# Fitting a nanobody to a mixed hydrophobic and polar site on a cupin

This site on a cupin from Chloroflexota sets hydrophobic strand residues beside charged and polar loops. A binder must cover the greasy surface while satisfying the polar groups it takes out of water. Every structure and binding outcome here is computed, not measured.

Target sequence: MPLDISSVPRPEWTPLAQEGCVNVKGKILLIQDNLTIALLRFEPGGMIPERSADYPTDVVCLEGGGFTGVGNEEGELSPGYKALWPADELHRLWTEDESMVALMIEHYTPGG

Starting nanobody: EVQLVESGGGLVQAGGSLRLFCAASGAKFSYAAMAWLRQAPGKRREWVADITSGGSTNYADSVKDRFTISRDNAKNTVSLQMNSLKPEDTAIYFCARGRSSLFDEGGEDPKWYRYWGQGTQVTVSS

Predicted structure:
């Protein structure tokens, strides 16, 4: 099979589609039927407000640091650590005094 | 399970108007972009319009200023008002829902849409 080198879907840092996000942008690296892989960049005071989704999501901190929560639990997210947002659970992600770069993986179930 | 059901299609004379409706069930669609795409006989499925979760609208050049997409989150419905219809608007119209992704919920590429309705036929006679 020939080598296939191609551009990423969204190479530019762009605002997120979710309403209420502040001081955070995303860059999509890969889109497949069962997943989207993207980078997030938070400025200090950045926020993805509380939401839920019908799929689980992994959030991996790569640089800087911030905080995430699922339901009533919250914790610090630092480089080399990750959190799982289960499907149908309320979750949130934010920074305070630091910026953060995170890898986000949305795991879709195949549609019916 | 997410289900989308289109209605409002039919036969209409050129220059006429028609309003399509799409009802969603099985998931809260207020977090997702919604779109209308269409497929004429012998052609690829074509993006017509989308509306983001935040309410911003985008249209294909061929329908701009004639079609209006809107959503009612309380009723889980999306609609497409089609005015000044032309014979080339004849197609099966599909309602589609995005992936509810934080990063991108819509656009022209059909692969952005995860859930599809069965389609409703619109026929515009001259």
């Amino acid at each position: 099979m020939p080598l296939d080198i191609s551009s990423v879907p969204r190479p530019e840092w762009t605002p997120l589609a979710q309403e209420g996000c502040v001081n955070v942008k995303g860059k999509i690296l890969l889109i497949q039927d069962n997943l989207t892989i993207a980078l997030l960049r938070f400025e200090p005071g950045g926020m993805i407000p509380e939401r839920s989704a019908d799929y689980p999501t992994d959030v991996v901190c790569l640089e800087g640091g911030g905080f995430t929560g699922v339901g009533n639990e919250e914790g610090e997210l630092s480089p080399g650590y990750k959190a799982l947002w289960p499907a149908d659970e309320l979750h949130r992600l934010w920074t305070e005094d630091e910026s953060m770069v995170a890898l986000m993986i949305e795991h879709y179930t195949p549609g019916g | 399970e997410v289900q989308l059901v289109e209605s409002g299609g039919g036969l209409v004379q050129a220059g006429g108007s028609l309003r399509l409706f799409c009802a969603a069930s099985g998931a809260k669609f207020s977090y997702a972009a919604m779109a209308w795409l269409r497929q004429a006989p012998g052609k690829r499925r074509e993006w017509v319009a989308d509306i983001t979760s935040g309410g911003s609208t985008n249209y294909a050049d061929s329908v701009k200023d004639r079609f209006t997409i809107s959503r009612d989150n309380a009723k889980n419905t999306v609609s497409l008002q089609m005015n000044s219809l032309k014979p080339e608007d004849t197609a099966i119209y599909f309602c589609a829902r995005g992936r509810s992704s934080l990063f991108d919920e819509g656009g022209e590429d059909p692969k952005w849409y995860r859930y599809w309705g069965q389609g409703t036929q619109v026929t515009v006679s001259s």

Numbering runs sequentially along each chain, without an antibody scheme. Mutations are always in the binder, and each round is compared with the reference, the best design so far.

## Round 1: Proline in place of Ser101

Ser101, in the binder's CDR3 loop, hydrogen-bonds to target Glu106. Relative to the reference, proline leaves the predicted association unchanged and is not kept. It only grazes the target, but the pose shifts and binder Ser100 takes over the Glu106 bond, perhaps offsetting lost backbone hydrogen bonds.

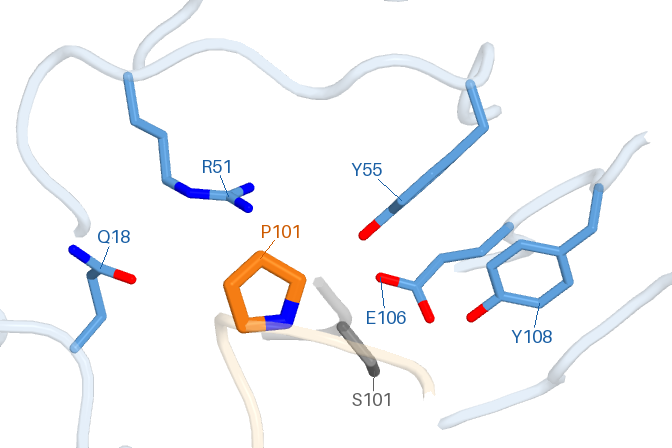
Proline (orange) in place of Ser101 (gray), with target Gln18, Arg51, Tyr55 and Glu106 in blue. Each close-up shows one of several predicted models, with close polar atoms joined by dashes; the text goes by what most predictions agree on, which may be fewer bonds.

## Round 2: Glycine in place of Arg99, isoleucine in place of Leu102

In CDR3, Arg99 contacts target Gln32 and Tyr108, while Leu102 lies against target Gln18, Ile48, Arg51 and Met104. Predicted binding holds, and the reference stays. The variant cannot be placed reliably, so this is weak evidence of tolerance.

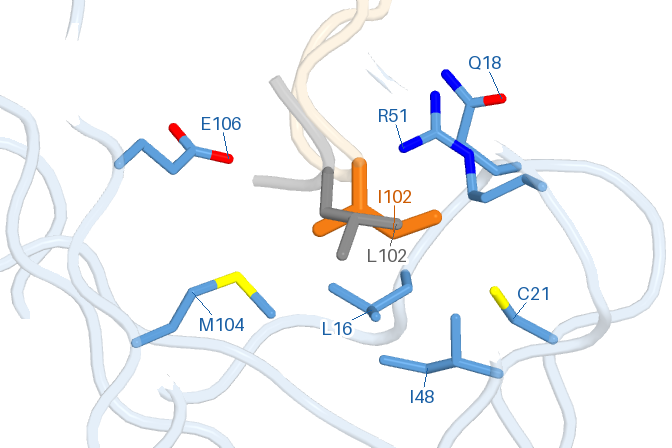
Isoleucine in place of Leu102, with target Leu16, Ile48 and Met104.

## Round 3: Arginine in place of Asp104

Asp104 in CDR3 has no steady partner. With arginine, the modelled binder appears to match the reference, which is retained. Arg104 reaches target Ile31, but binder Arg99 loses its hydrogen bond to target Gln32, possibly an even trade.

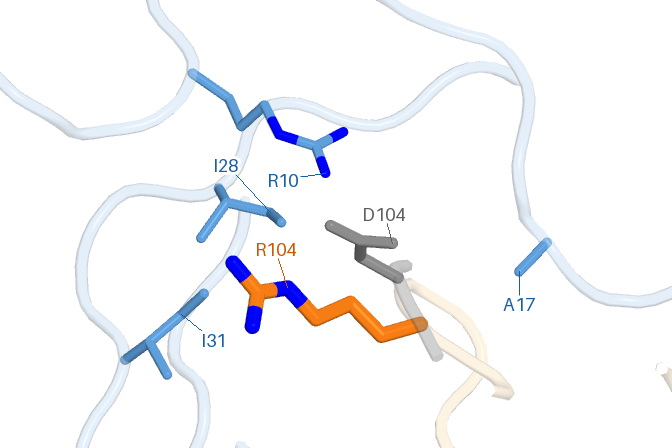
Arginine in place of Asp104, with target Arg10, Ile28 and Ile31.

## Round 4: Lysine in place of Ser101, methionine in place of Phe103

Ser101 bonds to target Glu106, and nearby Phe103 covers a patch including target Leu16, Ile28, Ala38 and Leu40. The pair does not alter the computed association and is set aside. In a shifted pose, Lys101 forms a salt bridge with target Glu106 and several hydrogen bonds, while Met103 keeps only target Ile28. Polar gains may balance lost packing.

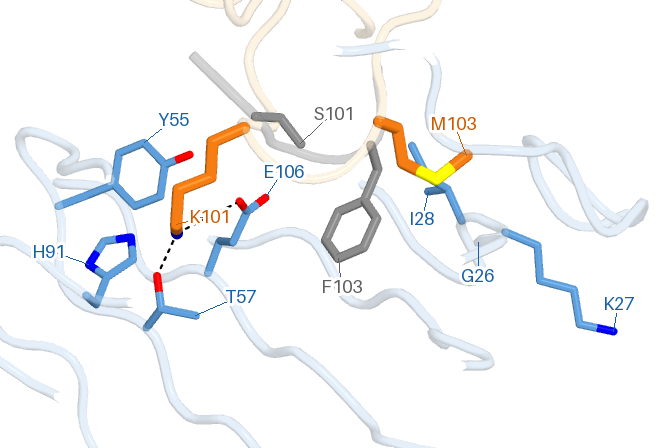
Lysine in place of Ser101 and methionine in place of Phe103, with target Ile28, Tyr55 and Glu106.

## Round 5: Lysine in place of Tyr31

Tyr31 in CDR1 brushes target Gln18 and Ser52. Binding is predicted to hold, and tyrosine stays. Lysine finds no lasting contact, but there was probably little to lose.

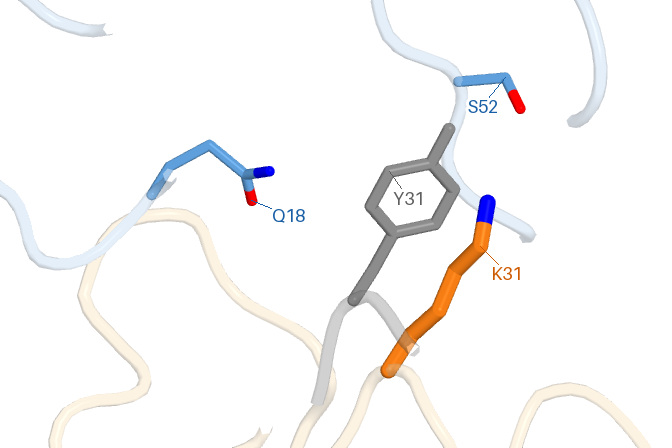
Lysine in place of Tyr31, with target Gln18 and Ser52.

## Round 6: Methionine in place of Trp112

Trp112 in CDR3 rests on target Ile28 and Ile31. With methionine, the binder is expected to match the reference, which stands. Met112 retains only the Ile31 contact, suggesting that a smaller hydrophobic group suffices.

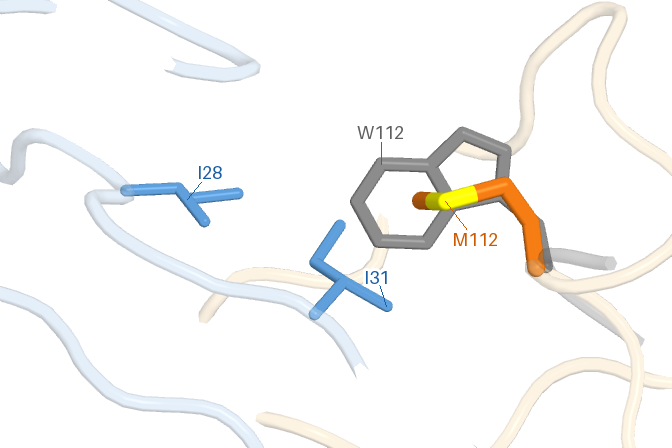
Methionine in place of Trp112, with target Ile28 and Ile31.

## Round 7: Isoleucine in place of Lys111

Lys111 in CDR3 makes no consistent contact. Isoleucine greatly strengthens the predicted association, and this variant becomes the reference. Ile111 settles against target Ile31, Gln32 and Asp33. A branched hydrocarbon can probably cover this strand end without the cost of pulling a charge out of water.

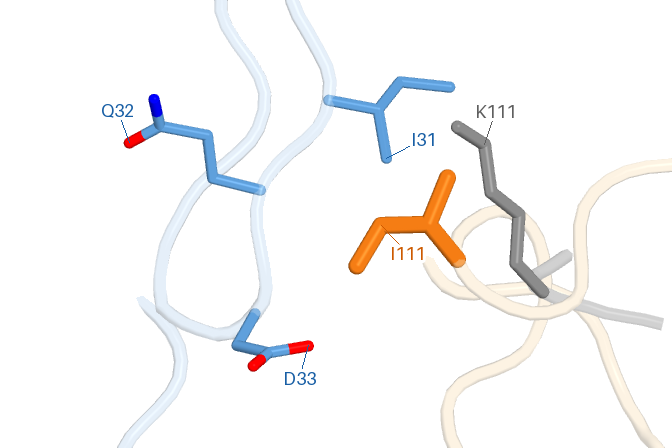
Isoleucine in place of Lys111, with target Ile31, Gln32 and Asp33.

## Round 8: Lysine in place of Ser100, glutamine in place of Leu102

Ser100 now hydrogen-bonds to target Glu106, and the neighbours of Leu102 include target Leu16, Ile48 and Met104. Predicted binding worsens sharply, and the pair is dropped. No trustworthy pose emerges. Crowding by lysine or a polar amide in hydrophobic surroundings could be responsible, but neither mutation is tested alone.

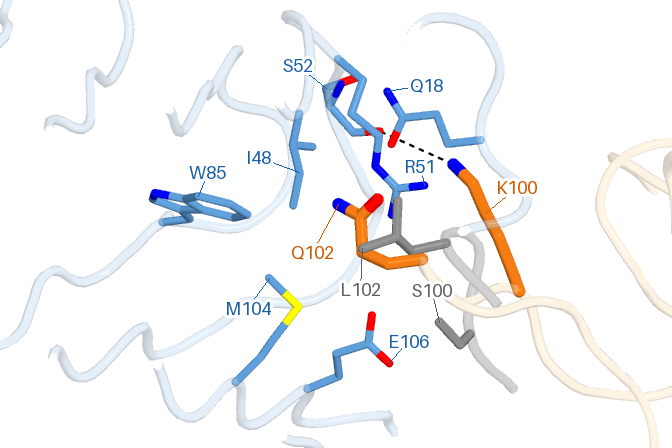
Lysine in place of Ser100 and glutamine in place of Leu102, with target Ile48, Met104 and Glu106.

## Round 9: Lysine in place of Arg114

Arg114 in CDR3 pairs with target Asp54 and leans on target Tyr108. With lysine, the modelled binder appears level with the reference, so arginine stays. Lys114 forms a salt bridge with target Asp33 instead, suggesting that either acidic partner can serve.

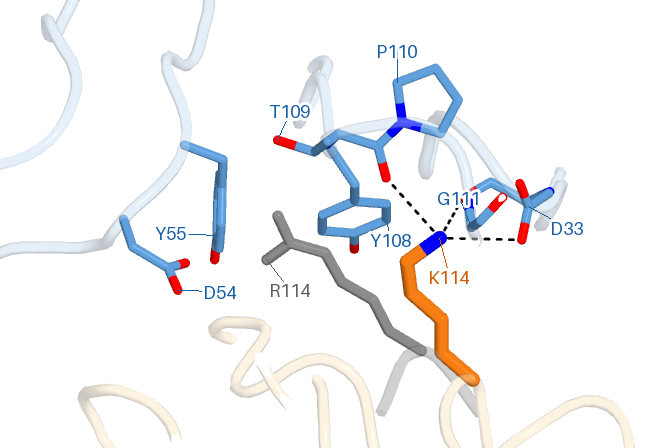
Lysine in place of Arg114, with target Asp33, Asp54 and Tyr108.

## Round 10: Tyrosine in place of Gly106

Gly106 in CDR3 hydrogen-bonds through its backbone to target Arg10. Tyrosine leaves the computed association about the same and is not adopted. The bond survives, probably because it needs no side chain, and the ring adds no contact.

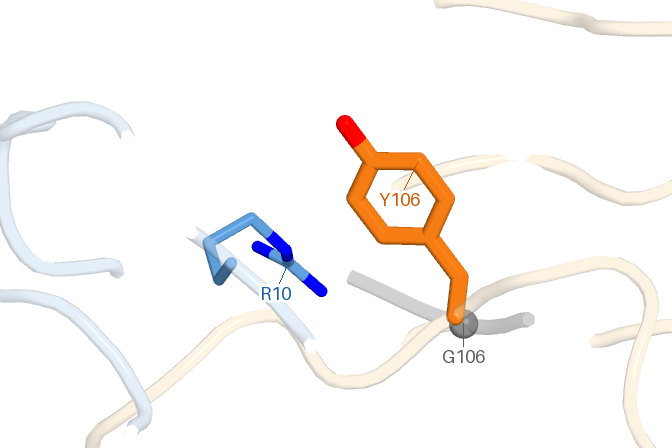
Tyrosine in place of Gly106, with target Arg10.

## Round 11: Isoleucine in place of Arg99, asparagine in place of Arg114

Arg99 and Arg114 form salt bridges with target Asp33 and Asp54, respectively, and both touch target Tyr108. Predicted binding becomes much worse, so both arginines stay. Ile99 meets target Ile31 and Asn114 still touches Tyr108, but both bridges vanish. Losing two positive charges near acidic residues is a likely cause, though their shares cannot be separated.

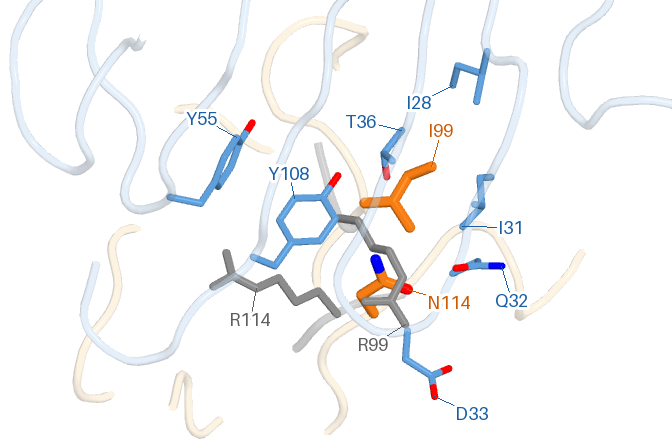
Isoleucine in place of Arg99 and asparagine in place of Arg114, with target Ile31, Asp33 and Tyr108.

## Round 12: Tryptophan in place of Ser101, asparagine in place of Ile111

Ser101 hydrogen-bonds to target Arg51 and Tyr55, while Ile111 covers target Ile31 through Asp33. With both mutations, the binder is predicted to underperform the reference and is discarded. Trp101 lies against Arg51 but loses the serine's bonds, and Asn111 scarcely reaches Ile31. Lost packing at position 111 would fit round 7, although tryptophan may also contribute.

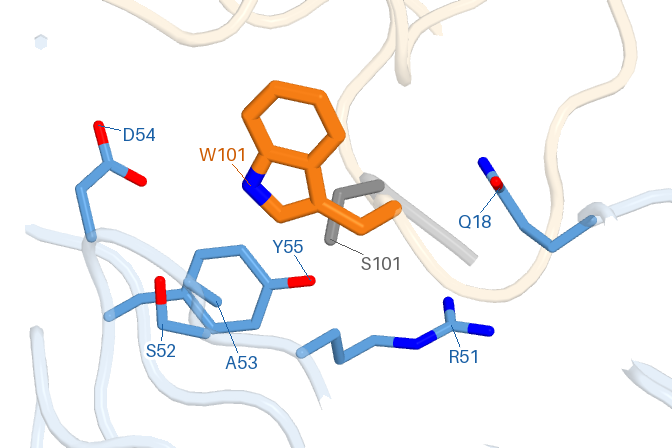
Tryptophan in place of Ser101, with target Gln18, Arg51 and Tyr55.

## Round 13: Tyrosine in place of Ala32

Ala32 in CDR1 has no stable contact with the target. Tyrosine strengthens the predicted association by a large margin and enters the reference. It hydrogen-bonds to both the backbone and side chain of target Asp54, and binder Tyr31 gains packing against target Arg51. The ring likely carries its hydroxyl across a gap that alanine cannot span.

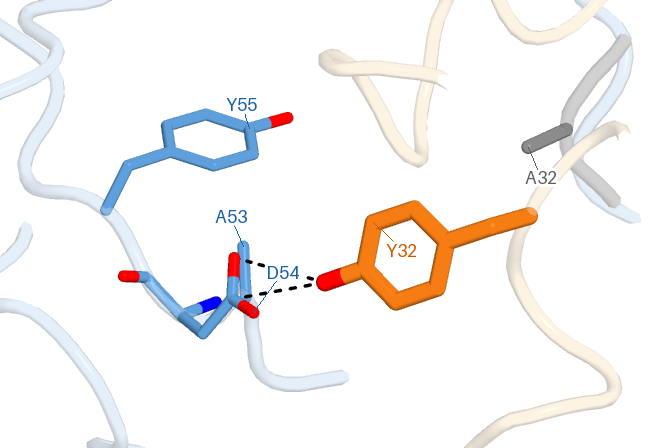
Tyrosine in place of Ala32, with target Ala53, Asp54 and Tyr55.

## Round 14: Leucine in place of Tyr32

Tyr32 holds target Asp54 through hydrogen bonds. Computed binding worsens greatly with leucine, so tyrosine is retained. Leu32 makes no steady contact, and binder Leu102 loses its contacts with target Leu16 and Ala17. Taken with alanine, this suggests that position 32 needs reach and a polar tip.

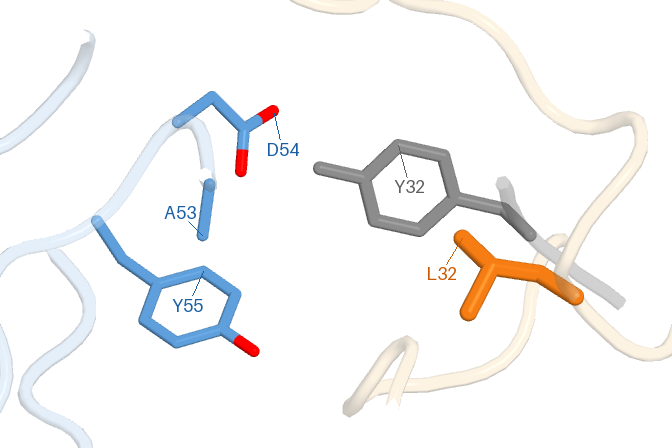
Leucine in place of Tyr32, with target Ala53, Asp54 and Tyr55.

## Round 15: Lysine in place of Arg99, aspartate in place of Glu105

Arg99 now hydrogen-bonds to target Gln32, Leu35 and Thr36 and touches target Tyr108. Glu105, also in CDR3, skims target Arg10 and Pro15. With both mutations, the binder is predicted to outbind the reference, and both are carried forward. Lys99 keeps the Gln32 bond and lies against target Asp33 and Tyr108, while Asp105 forms a salt bridge with Arg10. The shorter side chains may position the same charges better, but neither earns the credit alone.

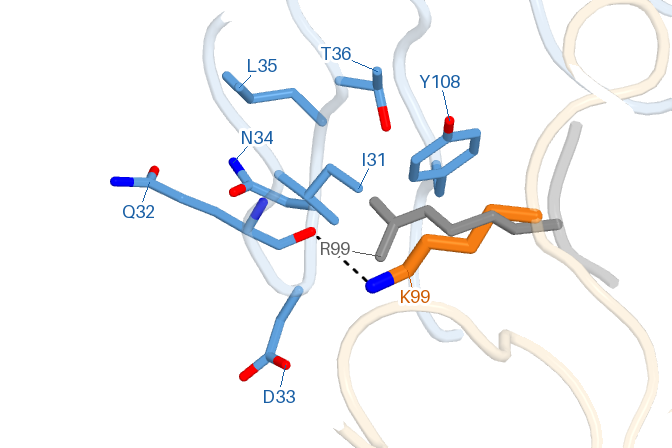
Lysine in place of Arg99, with target Gln32, Asp33 and Tyr108.

## Round 16: Asparagine in place of Asp105

Asp105 pairs with target Arg10. Its neutral counterpart does not change the predicted association appreciably, and aspartate stays. Asn105 hardly touches Arg10, so the salt bridge seems to contribute little, perhaps because water competes for both charges.

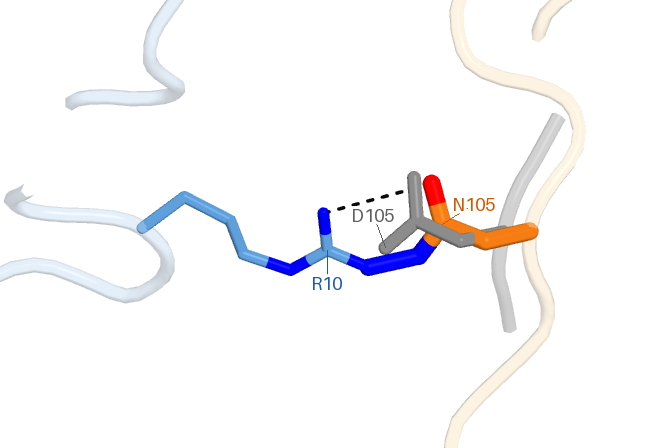
Asparagine in place of Asp105, with target Arg10.

## Round 17: Alanine in place of Ser101, serine in place of Asp104

Ser101 hydrogen-bonds to target Gln18, Arg51, Ser52 and Tyr55, and Asp104 rests against that same glutamine. Modelled binding holds, leaving the reference unchanged. Ala101 keeps only a backbone bond to Tyr55, and Ser104 makes glancing contacts. New packing, including binder Leu102 against target Leu40, may compensate.

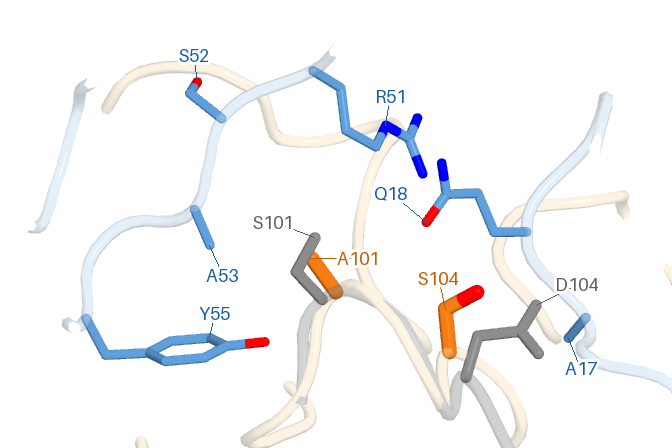
Alanine in place of Ser101 and serine in place of Asp104, with target Gln18, Arg51 and Tyr55.

## Round 18: Glycine in place of Asp105

Asp105 again starts in a salt bridge with target Arg10. With glycine, the binder is expected to match the reference, which stays. Gly105 bonds to Arg10 through its backbone, further suggesting that the negative charge is dispensable.

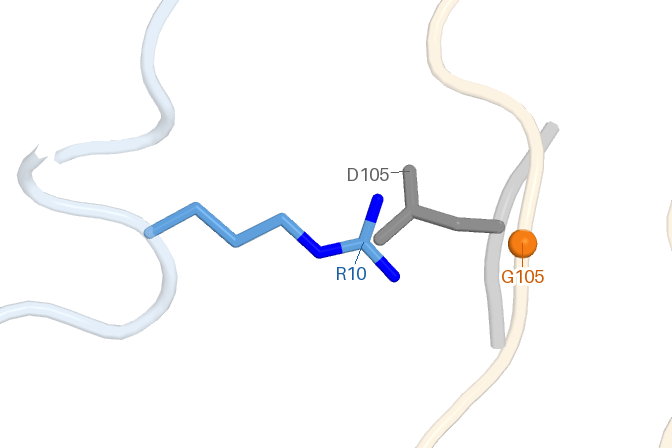
Glycine in place of Asp105, with target Arg10.

## The best design and what this target wants

The best design comes from round 15 and carries Tyr32, Lys99, Asp105 and Ile111. It is predicted to bind far better than the start, with a confidently modelled interface.

Final nanobody: EVQLVESGGGLVQAGGSLRLFCAASGAKFSYYAMAWLRQAPGKRREWVADITSGGSTNYADSVKDRFTISRDNAKNTVSLQMNSLKPEDTAIYFCARGKSSLFDDGGEDPIWYRYWGQGTQVTVSS

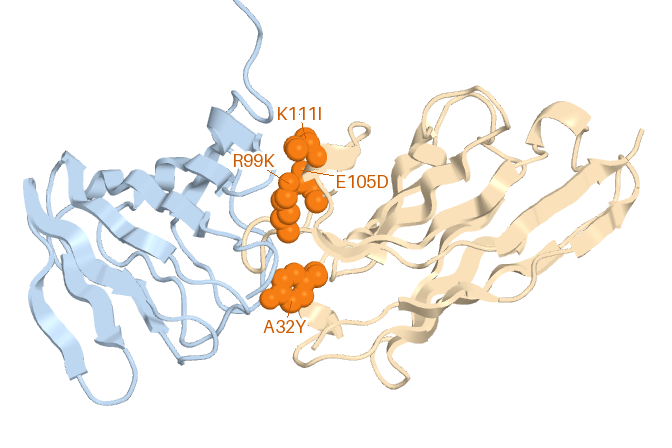
The final complex, with the target pale blue, the binder pale orange and side chains that differ from the start as orange spheres.

The predictions most clearly favor two binder residues: a hydrophobic isoleucine at 111 against target Ile31 through Asp33, and a tyrosine at 32 that hydrogen-bonds to target Asp54. They accompany a hydrophobic core in which binder Leu102, Phe103 and Trp112 cover target Leu16, Ile28, Ile31, Leu40, Ile48 and Met104. Other nonpolar side chains seem tolerable in that core, most clearly methionine at 112.

The predictions also favor arginine or lysine at binder positions 99 and 114, near target Asp33 and Asp54, and a small polar serine at 100 facing target Glu106, although this evidence rests largely on paired mutations. Binder positions 101, 104, 105 and 106 accept varied chemistry, even where the original residue makes attractive contacts.

The changes to avoid, by these predictions, are shorter nonpolar residues at 32, lysine and possibly asparagine at 111, removing both positive charges at 99 and 114, and combining a long charged side chain at 100 with a polar one at 102.